# Mutating an antibody Fv against a plasmid stabilization protein

The target is a plasmid stabilization protein from Bacillota.

Target sequence (residues cited without a prefix): MNQNYKIVINKNALKFINKQDTQQRKRILSAIYGLPKGDVKKLKGNEYYRLRIGDIRVIFTKNDKELIILVIDIGNRGQVYEGL

Starting Fv (heavy chain H: and light chain L:, each numbered sequentially): VH: EVQLVESGGGLVQPGGSLRLSCAASGFTGDIKGMNWVRQAPGKGLEWVGEIFSVPNLVTTHYAESVKGRFTISRDDSKNSLYLQMNSLKTEDTAVYYCARSTLTTTGTGSTFTYFDPWGQGTTVTVSS VL: DIVMTQTPLSLSVTPGQPASISCKSSQSVVSSDGYTYLNWVLQKPGQSPQRLIYEASNRDSGVPDRFSGSGSGTDFTLKISRVEAEDVGVYYCMQYRDKPTFGQGTKLEIK

Predicted structure:
């Protein structure tokens, strides 16, 4: 499937990214802008997905009709909801 | 295998401008960052700047010594990296290398490769 | 910026003898991702720099096993168990946790 999603990162998630050192920031951005590929899991009981980047978790929604991915939360393990 | 070849070096007077090029060849599908590193005569290595790109995001970063005077750009259609150098000073005299930084993503992790490969270098001389 | 300090700046070694180069950083070069962003780079006479060791201790492809890197945090060491004539050149440590910076270089010569 050759689909390009528009990536939108909410303000608080972007703030978290900008606080990281250079290599971690690049790692996170590369993984986010590679969505929907990556270590992705759909969370049970809601419409959210989780992207794992080492100890970092990215929570996002995916609108397949409009081809939009919205990153709503990001943090270390235990700081964000991961579901099952 | 990726190869990097710099060109555009030469003699220029202080206050002048020069544009360096770095041509990339081989398999370049995974290249995320391209860098300029310089070496003044008889001196060590100094990082100059980086252009880093992922889909729909391109960023540049510069050493403080060149910020505001040097601009890194790329032309993906030519697999080329450029360094525009303005307001040149005698202390900018150096061999300029381009060098690749790559992000490799595996299952649950990723690593950066810095710097591999390096180009052969091109010489810039800033002198009256 | 993270300052990298190498010692010694010059080293003269009899062939077959060991050599050791120290590199200290002004701040930790370990990122929040757990990786150590410390490399060793060799520049042989008349050549471009080439990567030798990455992530403190991993030899690049084609690098002989007489080269080893070690250390953590801010203190790092490159060792050559038996120096050969082809090892002459200038050795740089560098960090890339943030804006890349290099040590001053250590010139290795054969005595």
């Amino acid at each position: 499937m050759n689909q390009n999603y528009k990536i939108v990162i909410n303000k608080n998630a972007l703030k978290f990214i900008n606080k990281q050192d250079t290599q971690q920031r690049k790692r996170i951005l590369s993984a986010i802008y590679g969505l929907p590929k990556g270590d992705v899991k759909k969370l049970k009981g809601n419409e959210y997905y989780r992207l794992r980047i080492g100890d970092i978790r990215v929570i996002f929604t995916k609108n397949d009709k409009e081809l939009i991915i919205l990153v709503i939360d990001i943090g270390n393990r235990g700081q964000v909801y991961e579901g099952l | 295998e990726v190869q990097l070849v710099e060109s555009g070096g030469g003699l220029v007077q202080p206050g002048g401008s020069l544009r360096l090029s770095c041509a990339a060849s081989g398999f370049t599908g995974d290249i995320k960052g391209m860098n300029w590193v310089r070496q003044a005569p008889g001196k060590g290595l100094e990082w100059v700047g980086e252009i880093f790109s992922v889909p729909n995001l391109v960023t540049t970063h510069y050493a403080e010594s060149v910020k505001g005077r040097f601009t890194i750009s790329r032309d993906d259609s030519k697999n080329s990296l450029y360094l525009q150098m303005n307001s040149l000073k005698t202390e900018d005299t150096a061999v300029y290398y381009c060098a690749r930084s790559t992000l490799t993503t595996t299952g649950t992790g990723s690593t950066f490769t810095y710097f591999d490969p390096w180009g052969q270098g091109t010489t810039v001389t800033v002198s009256s | 910026d993270i300052v990298m300090t190498q010692t010694p700046l010059s080293l003269s070694v009899t062939p077959g003898q060991p050599a050791s180069i120290s590199c200290k950083s002004s701040q930790s070069v370990v990122s929040s991702d757990g990786y150590t962003y410390l490399n060793w780079v060799l520049q042989k006479p008349g050549q471009s720099p080439q990567r030798l060791i990455y992530e403190a201790s991993n030899r690049d492809s084609g690098v002989p096993d007489r080269f080893s890197g070690s250390g953590s945090g801010t203190d790092f060491t490159l060792k050559i168990s038996r120096v050969e004539a082809e090892d002459v050149g200038v050795y740089y440590c560098m960090q890339y946790r943030d804006k890349p910076t290099f040590g001053q270089g250590t010139k290795l010569e054969i005595k």

All structures and outcomes here are computed predictions, with nothing measured in the lab.

## Step 1: L:D98R

For the L:D98R variant, predicted affinity declines. In CDR-L3, L:D98 rests against target D21 and hydrogen-bonds to the backbone and side chain of T22. Arginine is longer and cannot replace aspartate as a hydrogen-bond acceptor, which may explain why the variant has no reliable pose. The starting Fv remains the parent, meaning the best design so far.

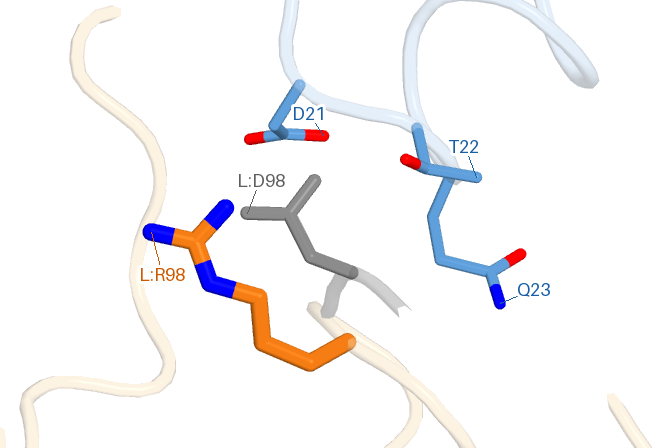
L:D98R, with the old side chain in gray, the new one in orange and target D21, T22 and Q23 in blue. In every panel, a dashed line is a polar contact in that particular model; the text goes by what most predictions agree on, which may be fewer bonds.

## Step 2: H:Y114A

The binder bearing H:Y114A is predicted to engage the target about as tightly as the parent does. This CDR-H3 tyrosine hydrogen-bonds to K26, whereas alanine makes no lasting contact. The bond appears dispensable, perhaps because H:E50 also pairs with K26. The parent is retained.

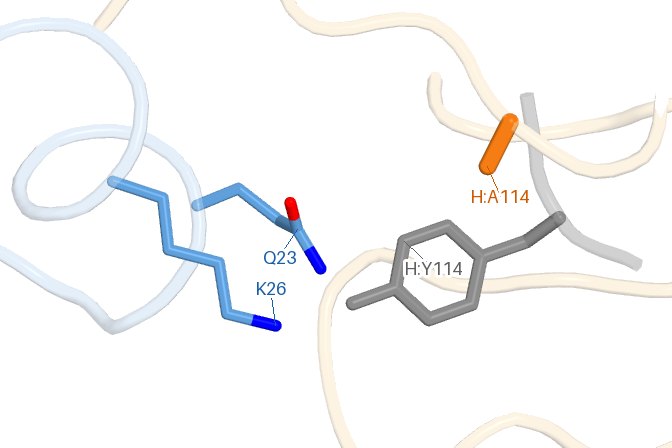
H:Y114A beside target Q23 and K26.

## Step 3: L:S31N

With L:S31N introduced, computed affinity holds steady. The CDR-L1 serine hydrogen-bonds to D21; asparagine, in a shifted pose, only grazes Q24 and R27. This bond also seems expendable, but the mutation offers no gain and is set aside.

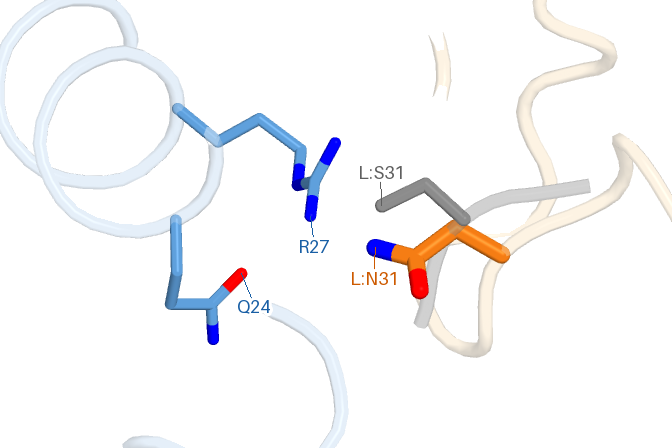
L:S31N near target Q24 and R27, with the parent overlaid on the new pose.

## Step 4: H:T108Y

If H:T108Y is applied, binding is expected to go up. Neither threonine nor tyrosine at this CDR-H3 position touches the target consistently, so direct contacts do not explain the gain. Elsewhere, L:R97 acquires a salt bridge with D21, suggesting an indirect effect. This variant becomes the parent.

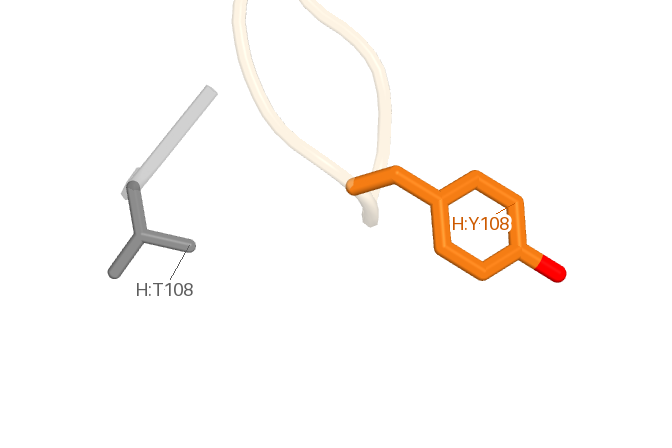
H:T108Y, with the previous parent overlaid on the new pose and no target residue close enough to draw.

## Step 5: L:R97K

The L:R97K change is about neutral for predicted binding. In CDR-L3, arginine forms the D21 salt bridge and a backbone-to-backbone hydrogen bond with Q23. Lysine instead bonds through its backbone to R27. Another long, positive side chain thus seems acceptable even without the bridge. The parent keeps arginine.

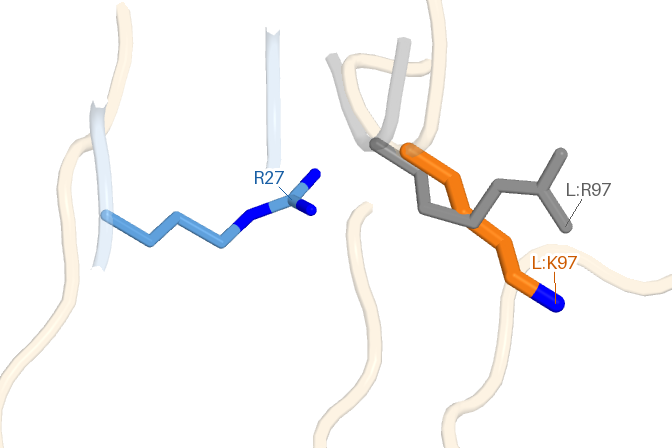
L:R97K near target R27, with the parent overlaid on the new pose.

## Step 6: L:R97I

If L:R97I is introduced, the computed verdict for binding is impairment. Arginine's links to D21 and Q23 give way to an uncertain pose. Since lysine is tolerated without the salt bridge, the likelier problem is isoleucine's branched, nonpolar shape or the loss of positive charge. The mutation is dropped.

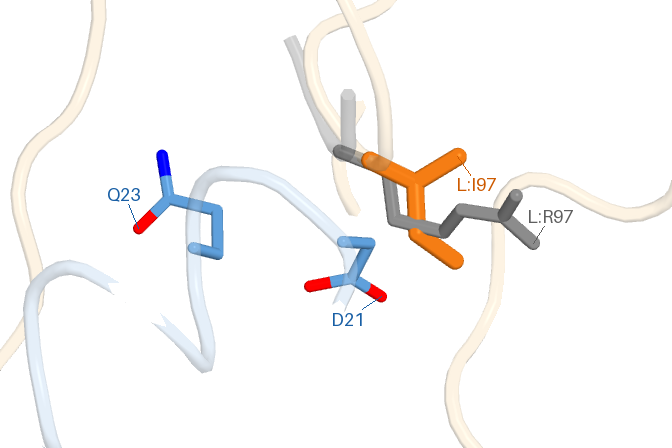
L:R97I near target D21 and Q23, with the variant overlaid on the parent's pose.

## Step 7: L:D98T

For the L:D98T variant, modelled affinity declines. Aspartate contacts D21 and hydrogen-bonds to T22, while the threonine variant cannot be placed with confidence. Both a small polar residue and a long positive one now fall short, suggesting that T22 favors the carboxylate. L:D98 stays.

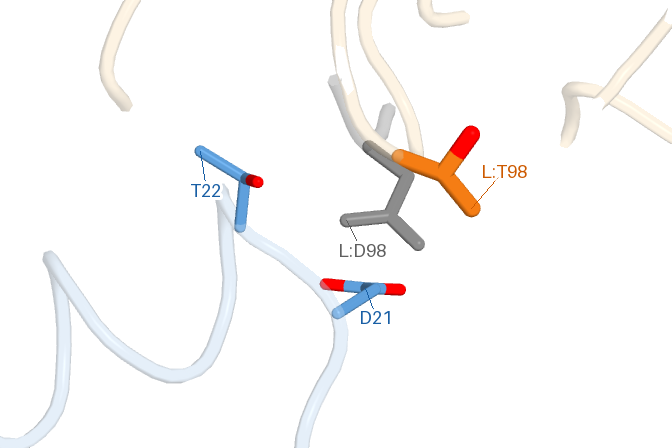
L:D98T near target D21 and T22, with the variant overlaid on the parent's pose.

## Step 8: H:V54L + L:R97P

The binder bearing H:V54L + L:R97P is predicted to engage the target less tightly than the parent does. In CDR-H2, valine lies against S30 and Y33, whereas leucine meets L29 and S30. In CDR-L3, proline loses the D21 salt bridge but makes backbone hydrogen bonds with T22 and Q23.

The pose shifts, bringing H:F112 and H:Y114 against Q23 and letting the L:S32 backbone bond to D21. These additions apparently fail to compensate. Neither mutation can be blamed alone, and both are discarded.

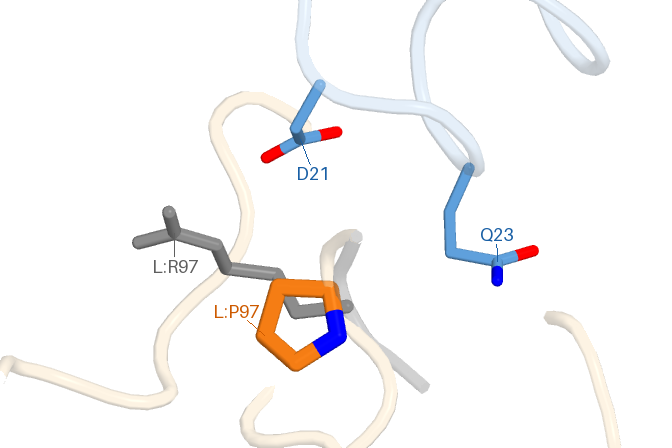
L:R97P beside target D21 and Q23.

## Step 9: L:Y96R

With L:Y96R introduced, predicted affinity falls sharply. This CDR-L3 tyrosine hydrogen-bonds to Q23 through its backbone, and the variant finds no dependable pose. Arginine has the same backbone atoms, so that bond alone does not explain the loss; the ring may support the loop's shape. The parent stands.

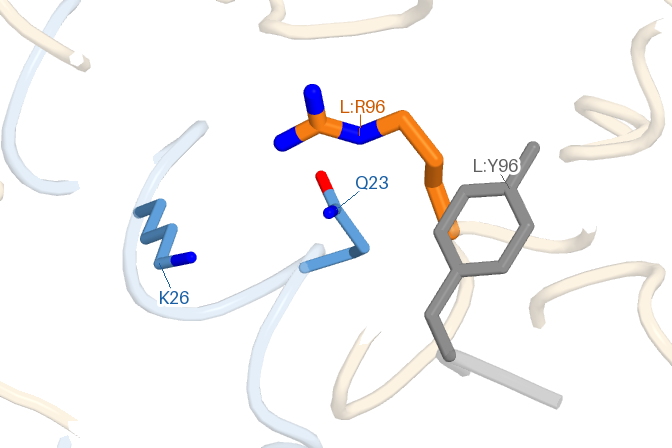
L:Y96R beside target Q23 and K26.

## Step 10: L:S32H

The L:S32H change hurts modelled binding. The CDR-L1 serine merely brushes Q24, yet histidine leaves the complex poorly defined. So light a contact explains little, though there may be too little room for a ring. Serine is retained.

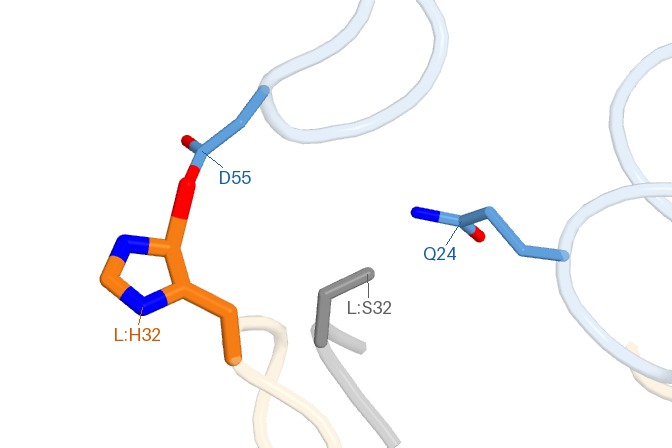
L:S32H beside target Q24 and D55.

## Step 11: H:F52Q + H:F112S

If H:F52Q + H:F112S is introduced, the predicted verdict for binding is severe impairment. H:F52 in CDR-H2 presses against K26 and L29. H:F112 in CDR-H3 also lies against K26, and its backbone bonds to Q23. With both rings replaced by polar groups, no convincing pose emerges. The rings probably shelter the hydrocarbon stem of K26, but this step cannot separate their contributions. The pair is rejected.

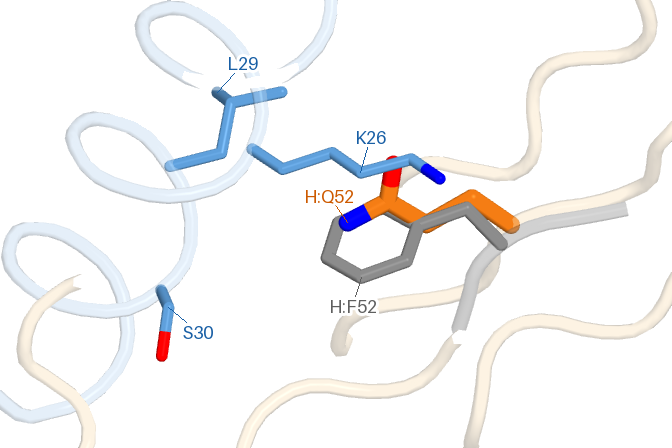
H:F52Q beside target K26, L29 and S30.

## Step 12: H:F52S

For the H:F52S variant, computed affinity declines. Replacing this ring alone is enough to make the pose uncertain. Serine is presumably too small and polar to cover K26 and L29 as phenylalanine does. The parent is unchanged.

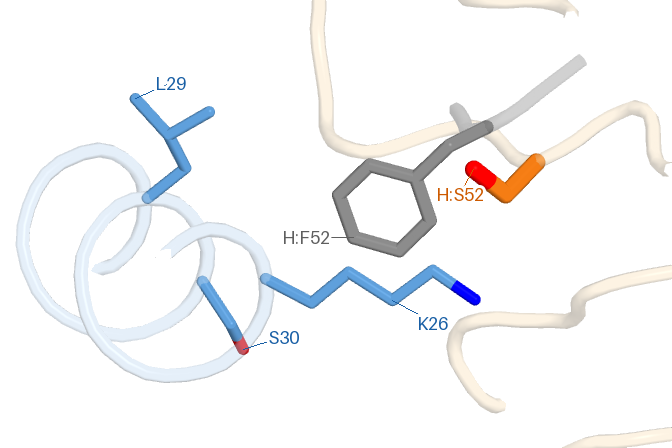
H:F52S beside target K26, L29 and S30.

## Step 13: L:D33E

The binder bearing L:D33E is expected to engage the target less tightly than the parent does. Both acids at this CDR-L1 position hydrogen-bond to Q24 and form a salt bridge with R27. The pose shifts, and H:Y114 and L:Y96 gain packing against Q23. These contacts do not account for the decline, although glutamate's extra methylene may force a less favorable fit. Aspartate stays.

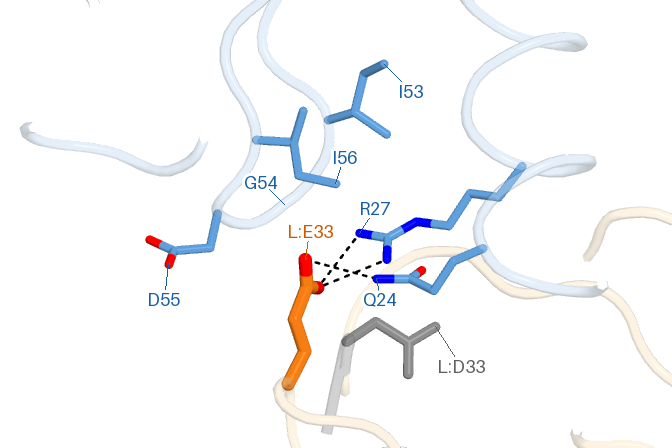
L:D33E among target Q24, R27, I53, G54, D55 and I56, with the parent overlaid on the new pose.

## Step 14: H:V54A

With H:V54A introduced, predicted affinity falls. Valine touches both S30 and Y33, while alanine reaches only Y33. Leucine also misses one of the pair in step 8, albeit alongside a second mutation. Valine may be the size that suits this helical surface, and it is kept.

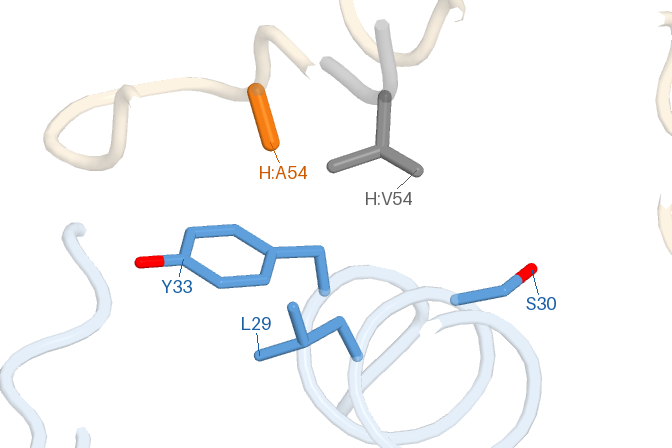
H:V54A beside target L29, S30 and Y33.

## Step 15: H:F52L

The H:F52L change greatly hurts predicted binding. Leucine is hydrophobic, yet phenylalanine's packing against K26 and L29 gives way to an unreliable pose. Hydrophobicity alone therefore seems insufficient, and the flat ring probably matters. The contacts do not show why leucine fares worse than serine. H:F52 remains.

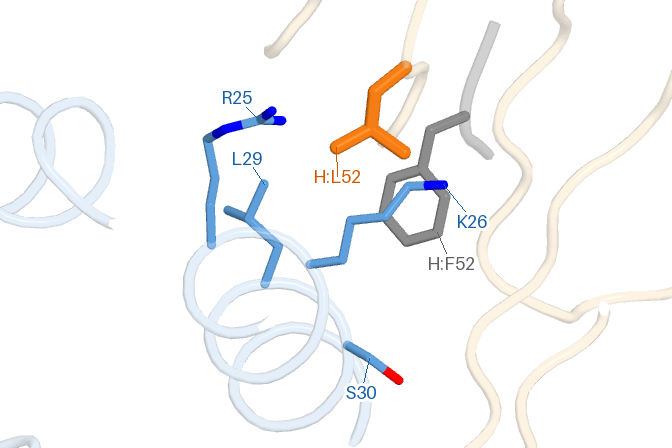
H:F52L beside target R25, K26, L29 and S30.

## Step 16: H:G33D + L:Y37F

If H:G33D + L:Y37F is introduced, the computed verdict for binding is improvement. In CDR-H1, glycine has no stable target contact, whereas aspartate forms a salt bridge with K26. In CDR-L1, phenylalanine lacks tyrosine's hydroxyl but preserves its packing against Q23. The pose also shifts. The new charge pair is a plausible cause, but neither mutation is tested alone. Both pass into the new parent.

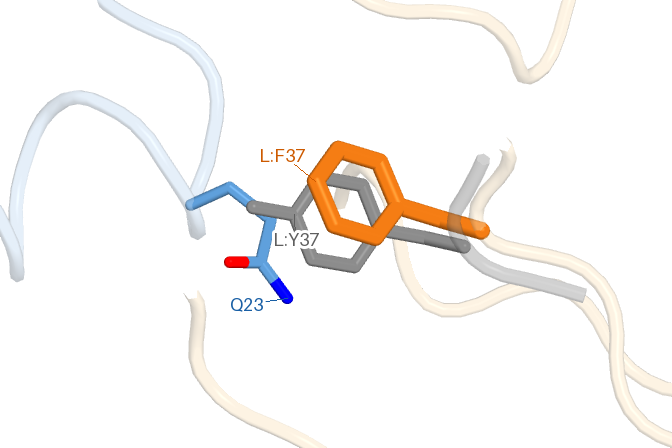
L:Y37F beside target Q23.

## Step 17: H:P55R

For the H:P55R variant, predicted affinity improves. The CDR-H2 proline scarcely reaches Y33. Arginine lies against that residue and hydrogen-bonds to the backbones of both Y5 and Y33. Its long stem likely supplies packing while carrying hydrogen-bond donors to carbonyl groups, which proline cannot do. The mutation is carried forward.

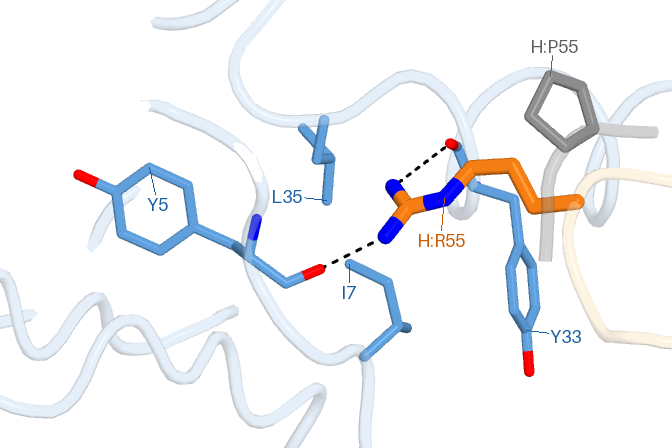
H:P55R beside target Y5, I7, Y33 and L35.

## The final design and what the target favors

The best design carries H:G33D + H:P55R + H:T108Y + L:Y37F. It is predicted to bind far better than the starting Fv, and its interface is modelled with confidence.

Final sequence: VH: EVQLVESGGGLVQPGGSLRLSCAASGFTGDIKDMNWVRQAPGKGLEWVGEIFSVRNLVTTHYAESVKGRFTISRDDSKNSLYLQMNSLKTEDTAVYYCARSTLTTTGYGSTFTYFDPWGQGTTVTVSS VL: DIVMTQTPLSLSVTPGQPASISCKSSQSVVSSDGYTFLNWVLQKPGQSPQRLIYEASNRDSGVPDRFSGSGSGTDFTLKISRVEAEDVGVYYCMQYRDKPTFGQGTKLEIK

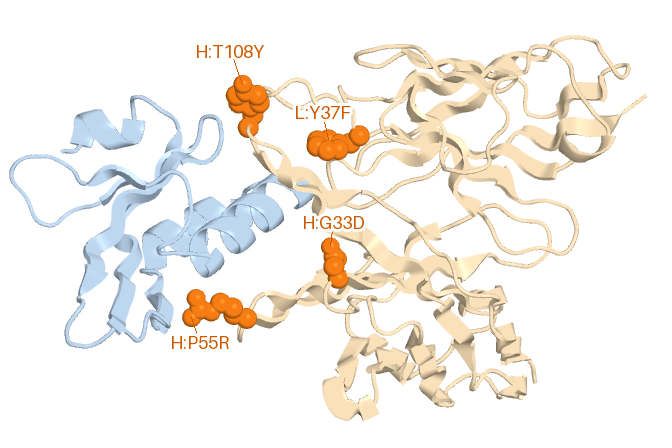
The final complex, with the target in pale blue, the binder in pale orange and side chains that differ from the start as orange spheres.

The predictions favor a binder that surrounds the helical residue K26 with acids and aromatic rings. H:E50 and H:D33 pair with its charge, while H:F52 and H:F112 pack against it. Phenylalanine is preferred at H:52 over every alternative tried, whereas the hydrogen bond from H:Y114 appears optional.

Toward L29 and Y33, they favor nonpolar packing from H:V54 and H:L57, plus a long hydrogen-bond donor, H:R55, that reaches the target's backbone. Tyrosine is favored at H:108 despite making no steady contact.

On the light chain, they favor short acids: L:D98 for T22 and L:D33 for R27. Q23 is met by the ring of L:F37 and the backbones of L:Y96 and L:R97, and a long, positive side chain suits L:97.

The predictions argue against removing the ring at H:52, shrinking H:V54, lengthening L:D33, or placing histidine at L:32, isoleucine at L:97, arginine at L:96, or arginine or threonine at L:98.